Q: A binder for this site on the bacterial toxin YoeB has to satisfy the backbone of an exposed strand, cover hydrophobic side chains and accommodate nearby charges of both signs. The binder is an 89-residue miniprotein.

The target is: MKLPRNVFENPKIIDFLEKRNLLKQYKKSKKKLLSSEVGGLDFKEREPKKSGIYSFRINKQFRVFGFFDEQNDFIISEINNHQN

The starting binder is: EEEEDEEIEVIVDYWRNFGGGRRRVRVILTFFLDEDGKVYGSSASMVDPEAIEVANRFFEHFLKQISKNGRRRKLVLDPEELERIIEEQ

Predicted complex (target, then binder):
């Protein structure tokens, strides 16, 4: 499984999380991802196959979406309150 | 008392030209350390999506200082190094 050592985020993501009191949960999940402890994160590539878009959970309601660059950094593109 | 940090946070502010003028850019870098004081991961918060390459240069610069010192020390970025790092990609 491909796992990153670097995560890039836009301050808009931080603002979104702060307004919803989700920063602590996000930081916890981010640390798990960076330390390769992906249990409970549901870290996976989203459909369609070979989309290059990955997601991980920060709680039951919210997921973080992103993609890997050529240097294996994970670049966060959005956070959604998704149905799954 | 809980004084042993798992993280080192660095805030870099610099000026960048955007079409119609200059804007202050803030990059917040966080380094996550294990029990041995070794960096196992990092993250960056930045506004400028074209600045990913610049952020990687900041990571390289500060990671070298963290590895060199082994303890919490003053991290340094002088003006000439800053200019070199933010130079066009």
């Amino acid at each position: 499984m491909k796992l990153p050592r670097n995560v890039f985020e836009n301050p808009k993501i931080i603002d979104f999380l702060e307004k919803r009191n989700l920063l602590k949960q996000y930081k916890k999940s981010k640390k798990k991802l960076l330390s390769s402890e992906v249990g409970g994160l549901d870290f996976k590539e989203r459909e369609p196959k070979k989309s290059g878009i990955y997601s991980f959970r920060i709680n039951k309601q919210f997921r973080v979406f992103g993609f890997f660059d050529e240097q294996n950094d994970f670049i966060i593109s959005e956070i959604n309150n998704h149905q799954n | 008392e809980e004084e042993e940090d798992e993280e080192i946070e660095v805030i870099v502010d610099y000026w960048r030209n955007f079409g119609g003028g200059r804007r202050r850019v803030r990059v917040i870098l966080t380094f996550f350390l294990d029990e041995d004081g070794k960096v196992y991961g990092s993250s960056a918060s930045m506004v400028d999506p074209e600045a990913i390459e610049v952020a990687n240069r900041f990571f390289e610069h500060f990671l070298k200082q963290i590895s060199k010192n082994g303890r919490r020390r003053k991290l340094v970025l002088d003006p000439e190094e800053l200019e070199r790092i933010i130079e066009e990609q």

How do they meet?

A: The binder's third strand pairs with the target's strand around V7 and E9. Its first helix covers target F8, while its sheet faces the target helix carrying K27, K30, K31 and L34. All structures and binding effects here are computed, with no binder made or assayed. Each variant is compared with its parent, the best design up to that point.

Q: What does F32→D do, in the binder's second strand?

A: Predicted affinity falls. The phenylalanine lies against target K30, K31 and L34, whereas aspartate reaches only K31. A negative charge near lysines apparently cannot replace a ring that covers their hydrocarbon stems and the leucine.

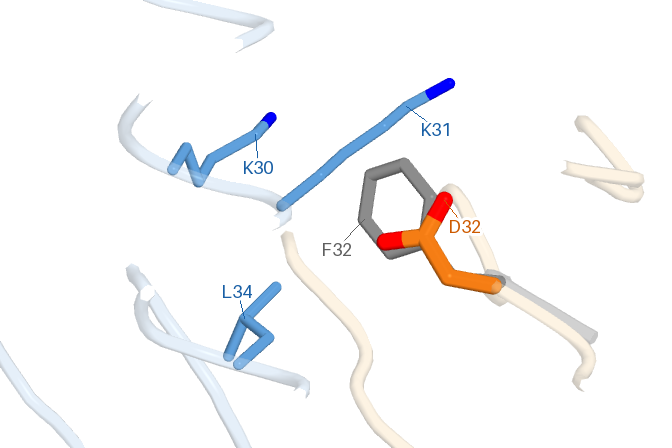
F32→D is shown with target K30, K31 and L34, with the old side chain gray, the new one orange and target residues blue. Here and below, any dashes link polar atoms that lie close in one sampled model; the text goes by what most predictions agree on, which may be fewer bonds.

Q: And S42→A, in the pairing strand?

A: The predicted effect is negative. Alanine keeps the backbone hydrogen bonds to target R5 and V7 but has no hydroxyl to bond with N6. Binder F59 also loses touch with target F8, so either loss could matter.

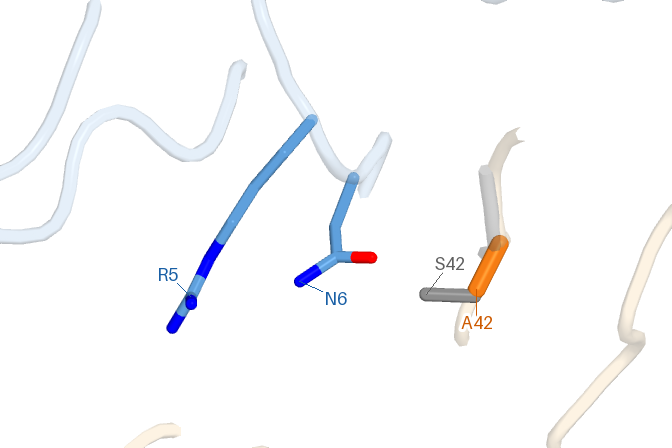
S42→A is shown beside target R5 and N6.

Q: What about F32→W + I52→L?

A: This variant is far less likely to bind, by the model, and has no reliable placement on the target. In the parent, F32 meets target K30, K31 and L34, and I52, in the first helix, meets target F8 and I75. A larger ring or different branching might disturb the fit, but their effects cannot be separated.

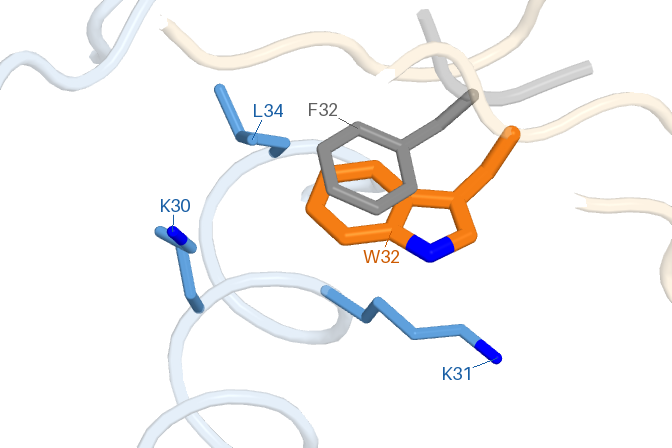
F32→W appears with target K30, K31 and L34.

Q: How does S42→E + S45→E fare?

A: It is expected to be a weaker binder. Position 42 loses its hydrogen bonds to target R5 and N6, keeping the pairing with V7. Position 45 shifts from target E9 to P11 and I14. Frayed pairing or repulsion from E9 could be responsible.

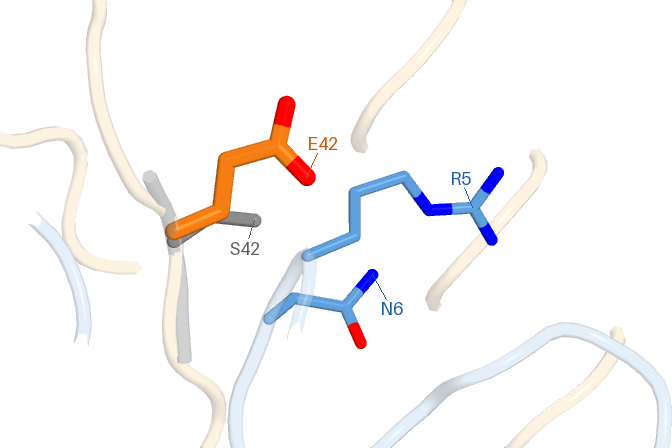
The close-up shows S42→E near target R5 and N6.

Q: What follows from Y40→Q, in the same strand?

A: Predicted affinity falls sharply, and the model cannot settle on a bound arrangement. Tyrosine rests against target L34 and S35. Glutamine is polar and flexible, and probably lacks the broad face needed to cover that part of the helix.

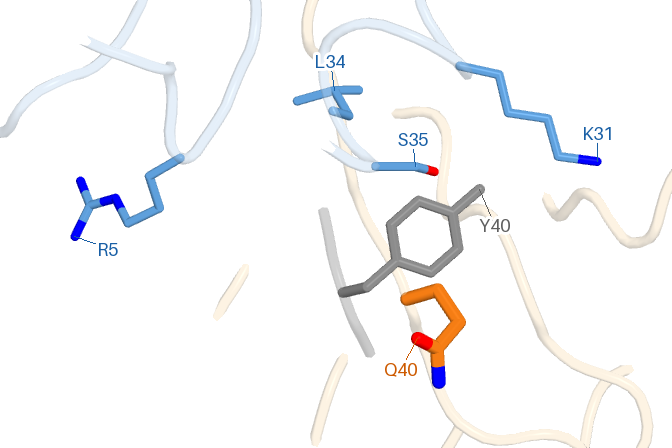
Y40→Q is drawn with target R5, K31, L34 and S35.

Q: And V47→I, in the loop after that strand?

A: Predicted binding is essentially unchanged. Both residues touch target P11. The variant adds a backbone hydrogen bond to target N10 without evident benefit, so valine stays.

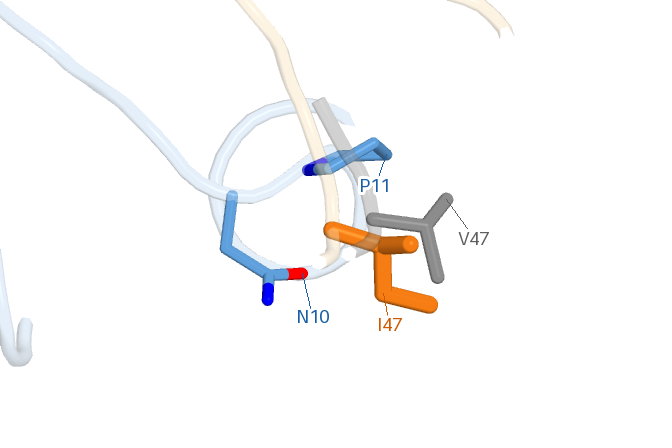
V47→I is shown next to target N10 and P11.

Q: What happens with S45→T + N56→R?

A: The pair is predicted to boost binding, and this variant becomes the parent. Serine only leans on target E9, while threonine also hydrogen-bonds to it and reaches P11. In the binder's first helix, asparagine touches target F8 and hydrogen-bonds to Q71. Arginine instead lies along Q71 and forms salt bridges with target D69 and D73.

Both changes make chemical sense, since threonine suits strands and arginine complements acids, but neither can be credited alone. The gain comes despite binder S42 losing its bond to target N6, I52 leaving target I75, and A55 leaving target F8.

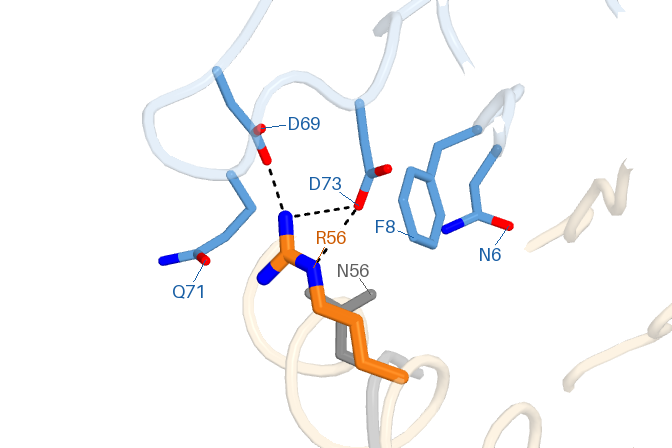
N56→R is shown among target N6, F8, D69, Q71 and D73.

Q: What does S42→A + F59→L do to this parent?

A: The predicted effect is neutral, and neither mutation is kept. Alanine preserves the pairing with target R5 and V7. Leucine, in the first helix, covers target N6 and F8 as phenylalanine does, and binder A55 regains contact with F8. This parent's S42 already lacks the N6 bond, which may explain why removing the hydroxyl is tolerated here.

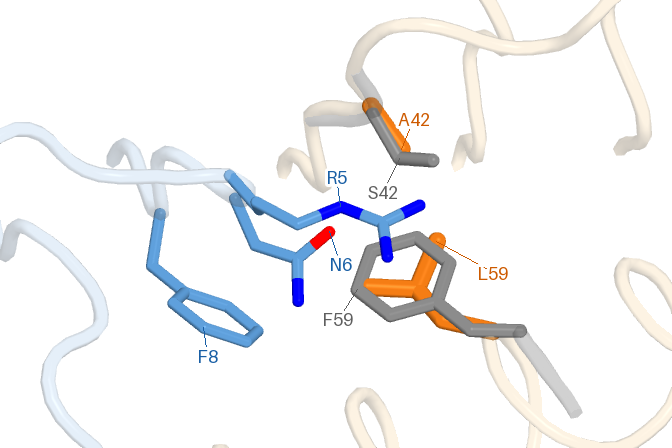
S42→A and F59→L appear with target R5, N6 and F8.

Q: And E7→K + S42→A?

A: The model rates this variant less likely to bind. Glutamate in the binder's first strand forms salt bridges with target K27 and K31. Lysine forfeits them and places a positive charge near K27, while binder F32 slips off target K30. Alanine retains the backbone pairing, so charge reversal is the likelier cause, though it is not isolated.

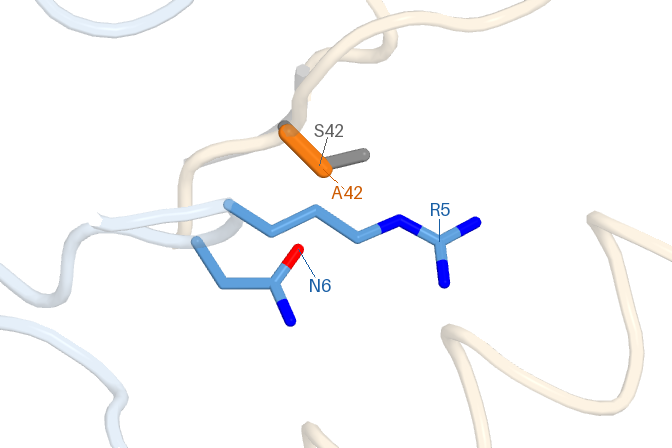
S42→A is drawn near target R5 and N6.

Q: What about M46→L, in the pairing strand?

A: Predicted affinity rises, and L46 is carried into the new parent. Both residues press against target F8 and pair through the backbone with E9. A backbone bond from binder V47 to target N10 is lost, so the contacts do not explain the gain. Leucine, being less flexible, may cost less to hold against the ring.

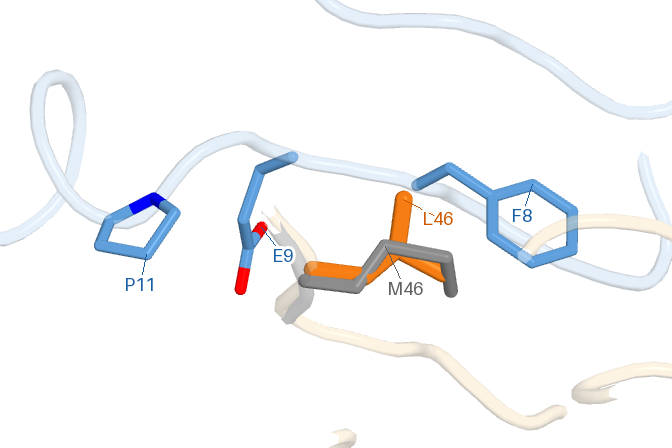
M46→L is shown with target F8, E9 and P11.

Q: Does K38→R matter?

A: By the model, binding stays about level. Neither side chain at this binder loop position makes lasting contact with the target, and the charge is conserved. The parent stands.

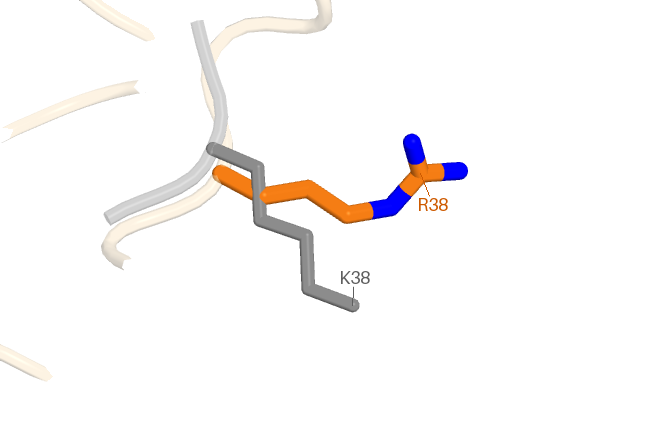
K38→R is shown, with no target residue close enough to draw.

Q: And R24→P, in the second strand?

A: The variant is expected to bind about as well as the parent and is not adopted. Proline can disrupt a strand, but neither residue engages the target steadily here.

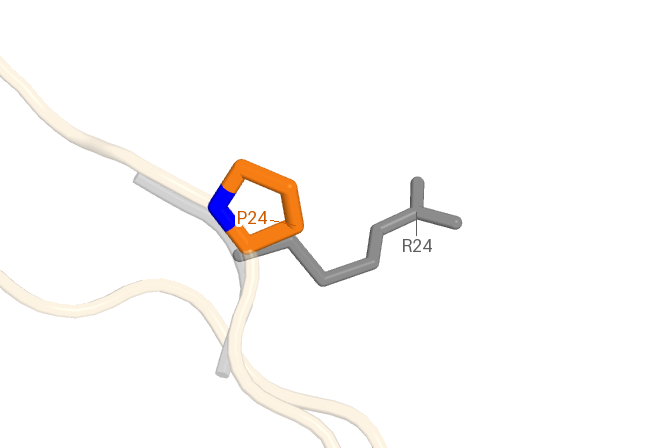
R24→P appears with no target residue within drawing range.

Q: What comes of E3→D?

A: Predicted affinity holds steady, so E3 remains. Both acids sit in a loop near the binder's N-terminus without a stable target partner. The backbone bond from binder V47 to target N10 returns, to no apparent advantage.

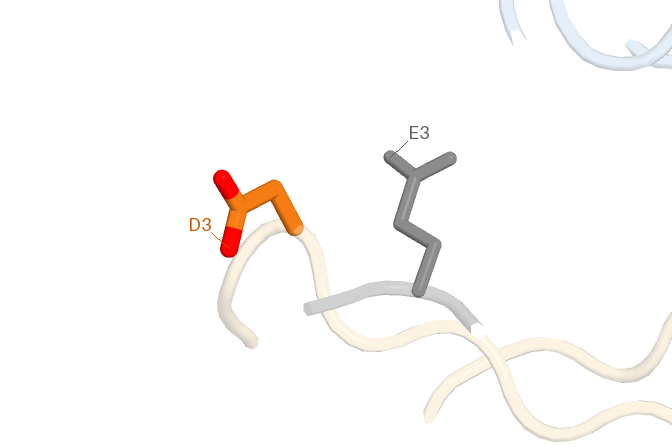
E3→D is shown with the old binder laid onto the new pose and no target residue near enough to draw.

Q: How about S42→G + T45→V?

A: Together they are predicted to diminish binding. Valine keeps contact with target E9 and P11 and adds I14, but cannot hydrogen-bond to E9 as threonine's hydroxyl does. Glycine keeps the pairing and adds a backbone bond to target N6, and binder I52 regains target I75. The missing hydroxyl or a strand loosened by glycine may outweigh those additions.

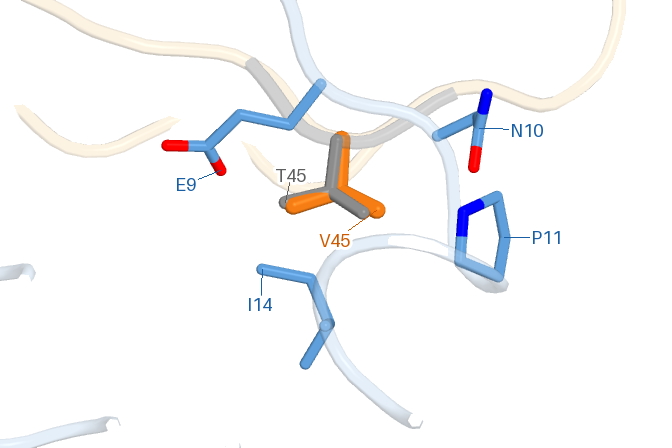
T45→V is shown beside target E9, N10, P11 and I14.

Q: And V47→E?

A: No appreciable change is predicted, and valine is retained. Glutamate still touches target P11 and, like isoleucine, gains a backbone bond to N10. This loop position seems to accept quite different side chains.

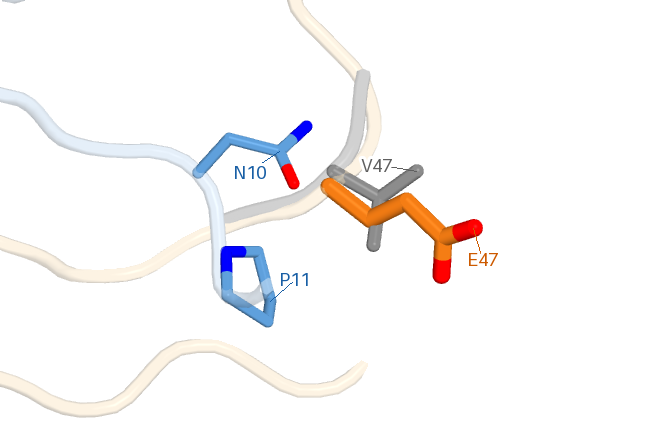
V47→E appears with target N10 and P11.

Q: What does S42→A + L46→P do?

A: A weaker binder is expected. Proline gives up leucine's contact with target F8 and its pairing with E9, touching P11 instead. Binder V47 leaves P11, while R56 meets F8. Alanine keeps its backbone bonds, so suspicion falls on proline, which has no amide hydrogen to donate, although it is not tried alone.

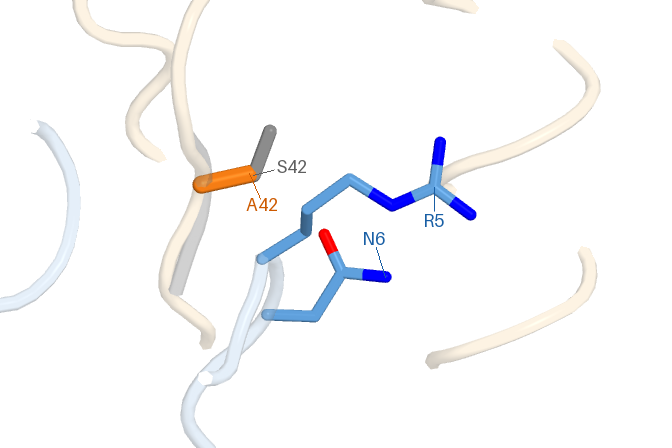
The view shows S42→A with target R5 and N6.

Q: And F32→V + S42→P?

A: The predicted effect is strongly negative. Valine touches target K31 but misses K30 and L34. Proline abandons the pairing with target R5 and V7 and merely rests against N6. Binder E7 also stops lying against target K31. Both the helix contact and the strand pairing suffer, and their shares of the loss are unknown.

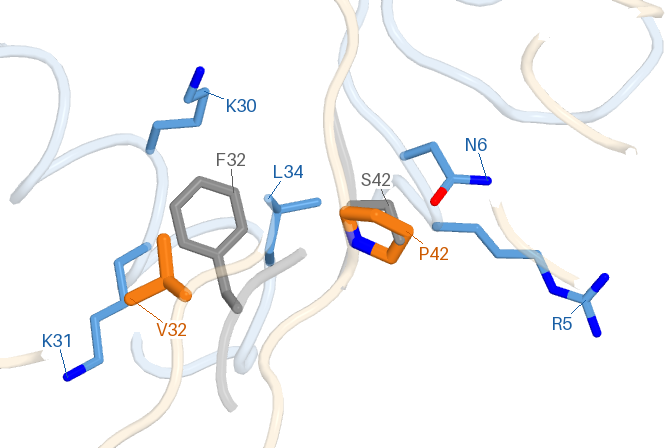
S42→P and F32→V are drawn with target R5, N6, K30, K31 and L34.

Q: What about F59→L alone?

A: The model finds it about equally likely to bind, so F59 stays. Leucine again covers target N6 and F8, suggesting that an aromatic ring is not essential. Binder S42 and V47 gain hydrogen bonds to target N6 and N10, respectively, and R56 touches target F8, all without a net gain.

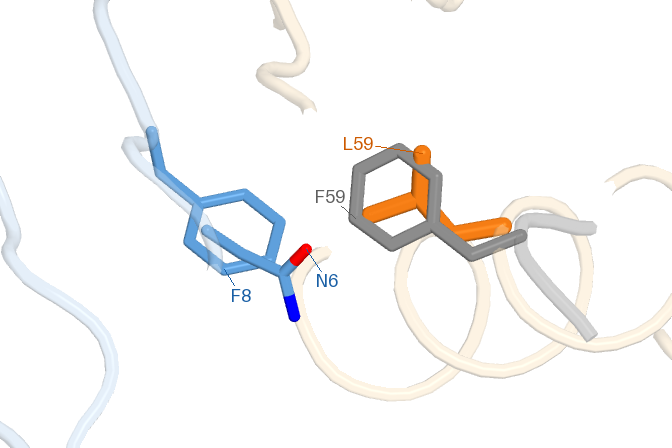
F59→L is shown against target N6 and F8.

Q: Which design is best overall?

A: The one carrying S45→T + N56→R + M46→L. It is expected to be a much stronger binder than the start, and its interface is modelled with confidence.

Its sequence is: EEEEDEEIEVIVDYWRNFGGGRRRVRVILTFFLDEDGKVYGSSATLVDPEAIEVARRFFEHFLKQISKNGRRRKLVLDPEELERIIEEQ

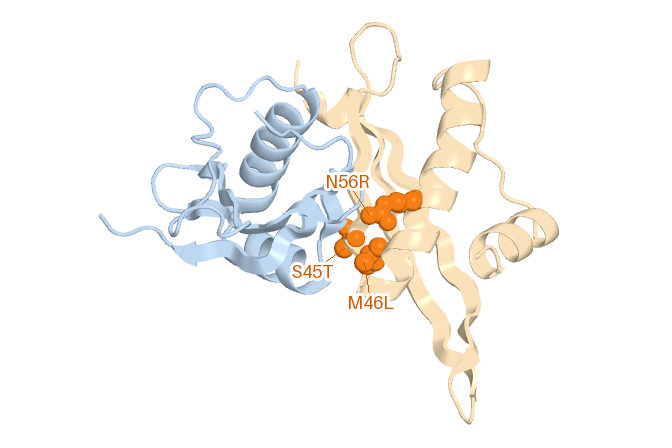
The whole final complex is shown with the target pale blue, the binder pale orange and side chains that differ from the start as orange spheres.

Q: What does this target want from a binder?

A: The predictions favor an unbroken pairing strand, with binder positions 42, 44 and 46 bonding to the backbone of target R5, V7 and E9. Serine suits position 42, and leucine is preferred to methionine at 46, where it joins A44, I52 and F59 around target F8. The target's lysine-bearing helix is best met by the aromatic faces of binder F32 and Y40, with an acid at position 7 for target K27 and K31. Binder T45 beside target E9 and R56 beside target D69 and D73 are favored as a pair.

Position 47 tolerates variety, 59 accepts leucine, and the changes at 3, 24 and 38 make little predicted difference. The predictions argue against aspartate at 32 and glutamine at 40. On evidence from combined mutations, they also disfavor proline, glycine or glutamate in the pairing strand, valine at 32, tryptophan at 32 together with leucine at 52, and a positive charge facing the target's lysines.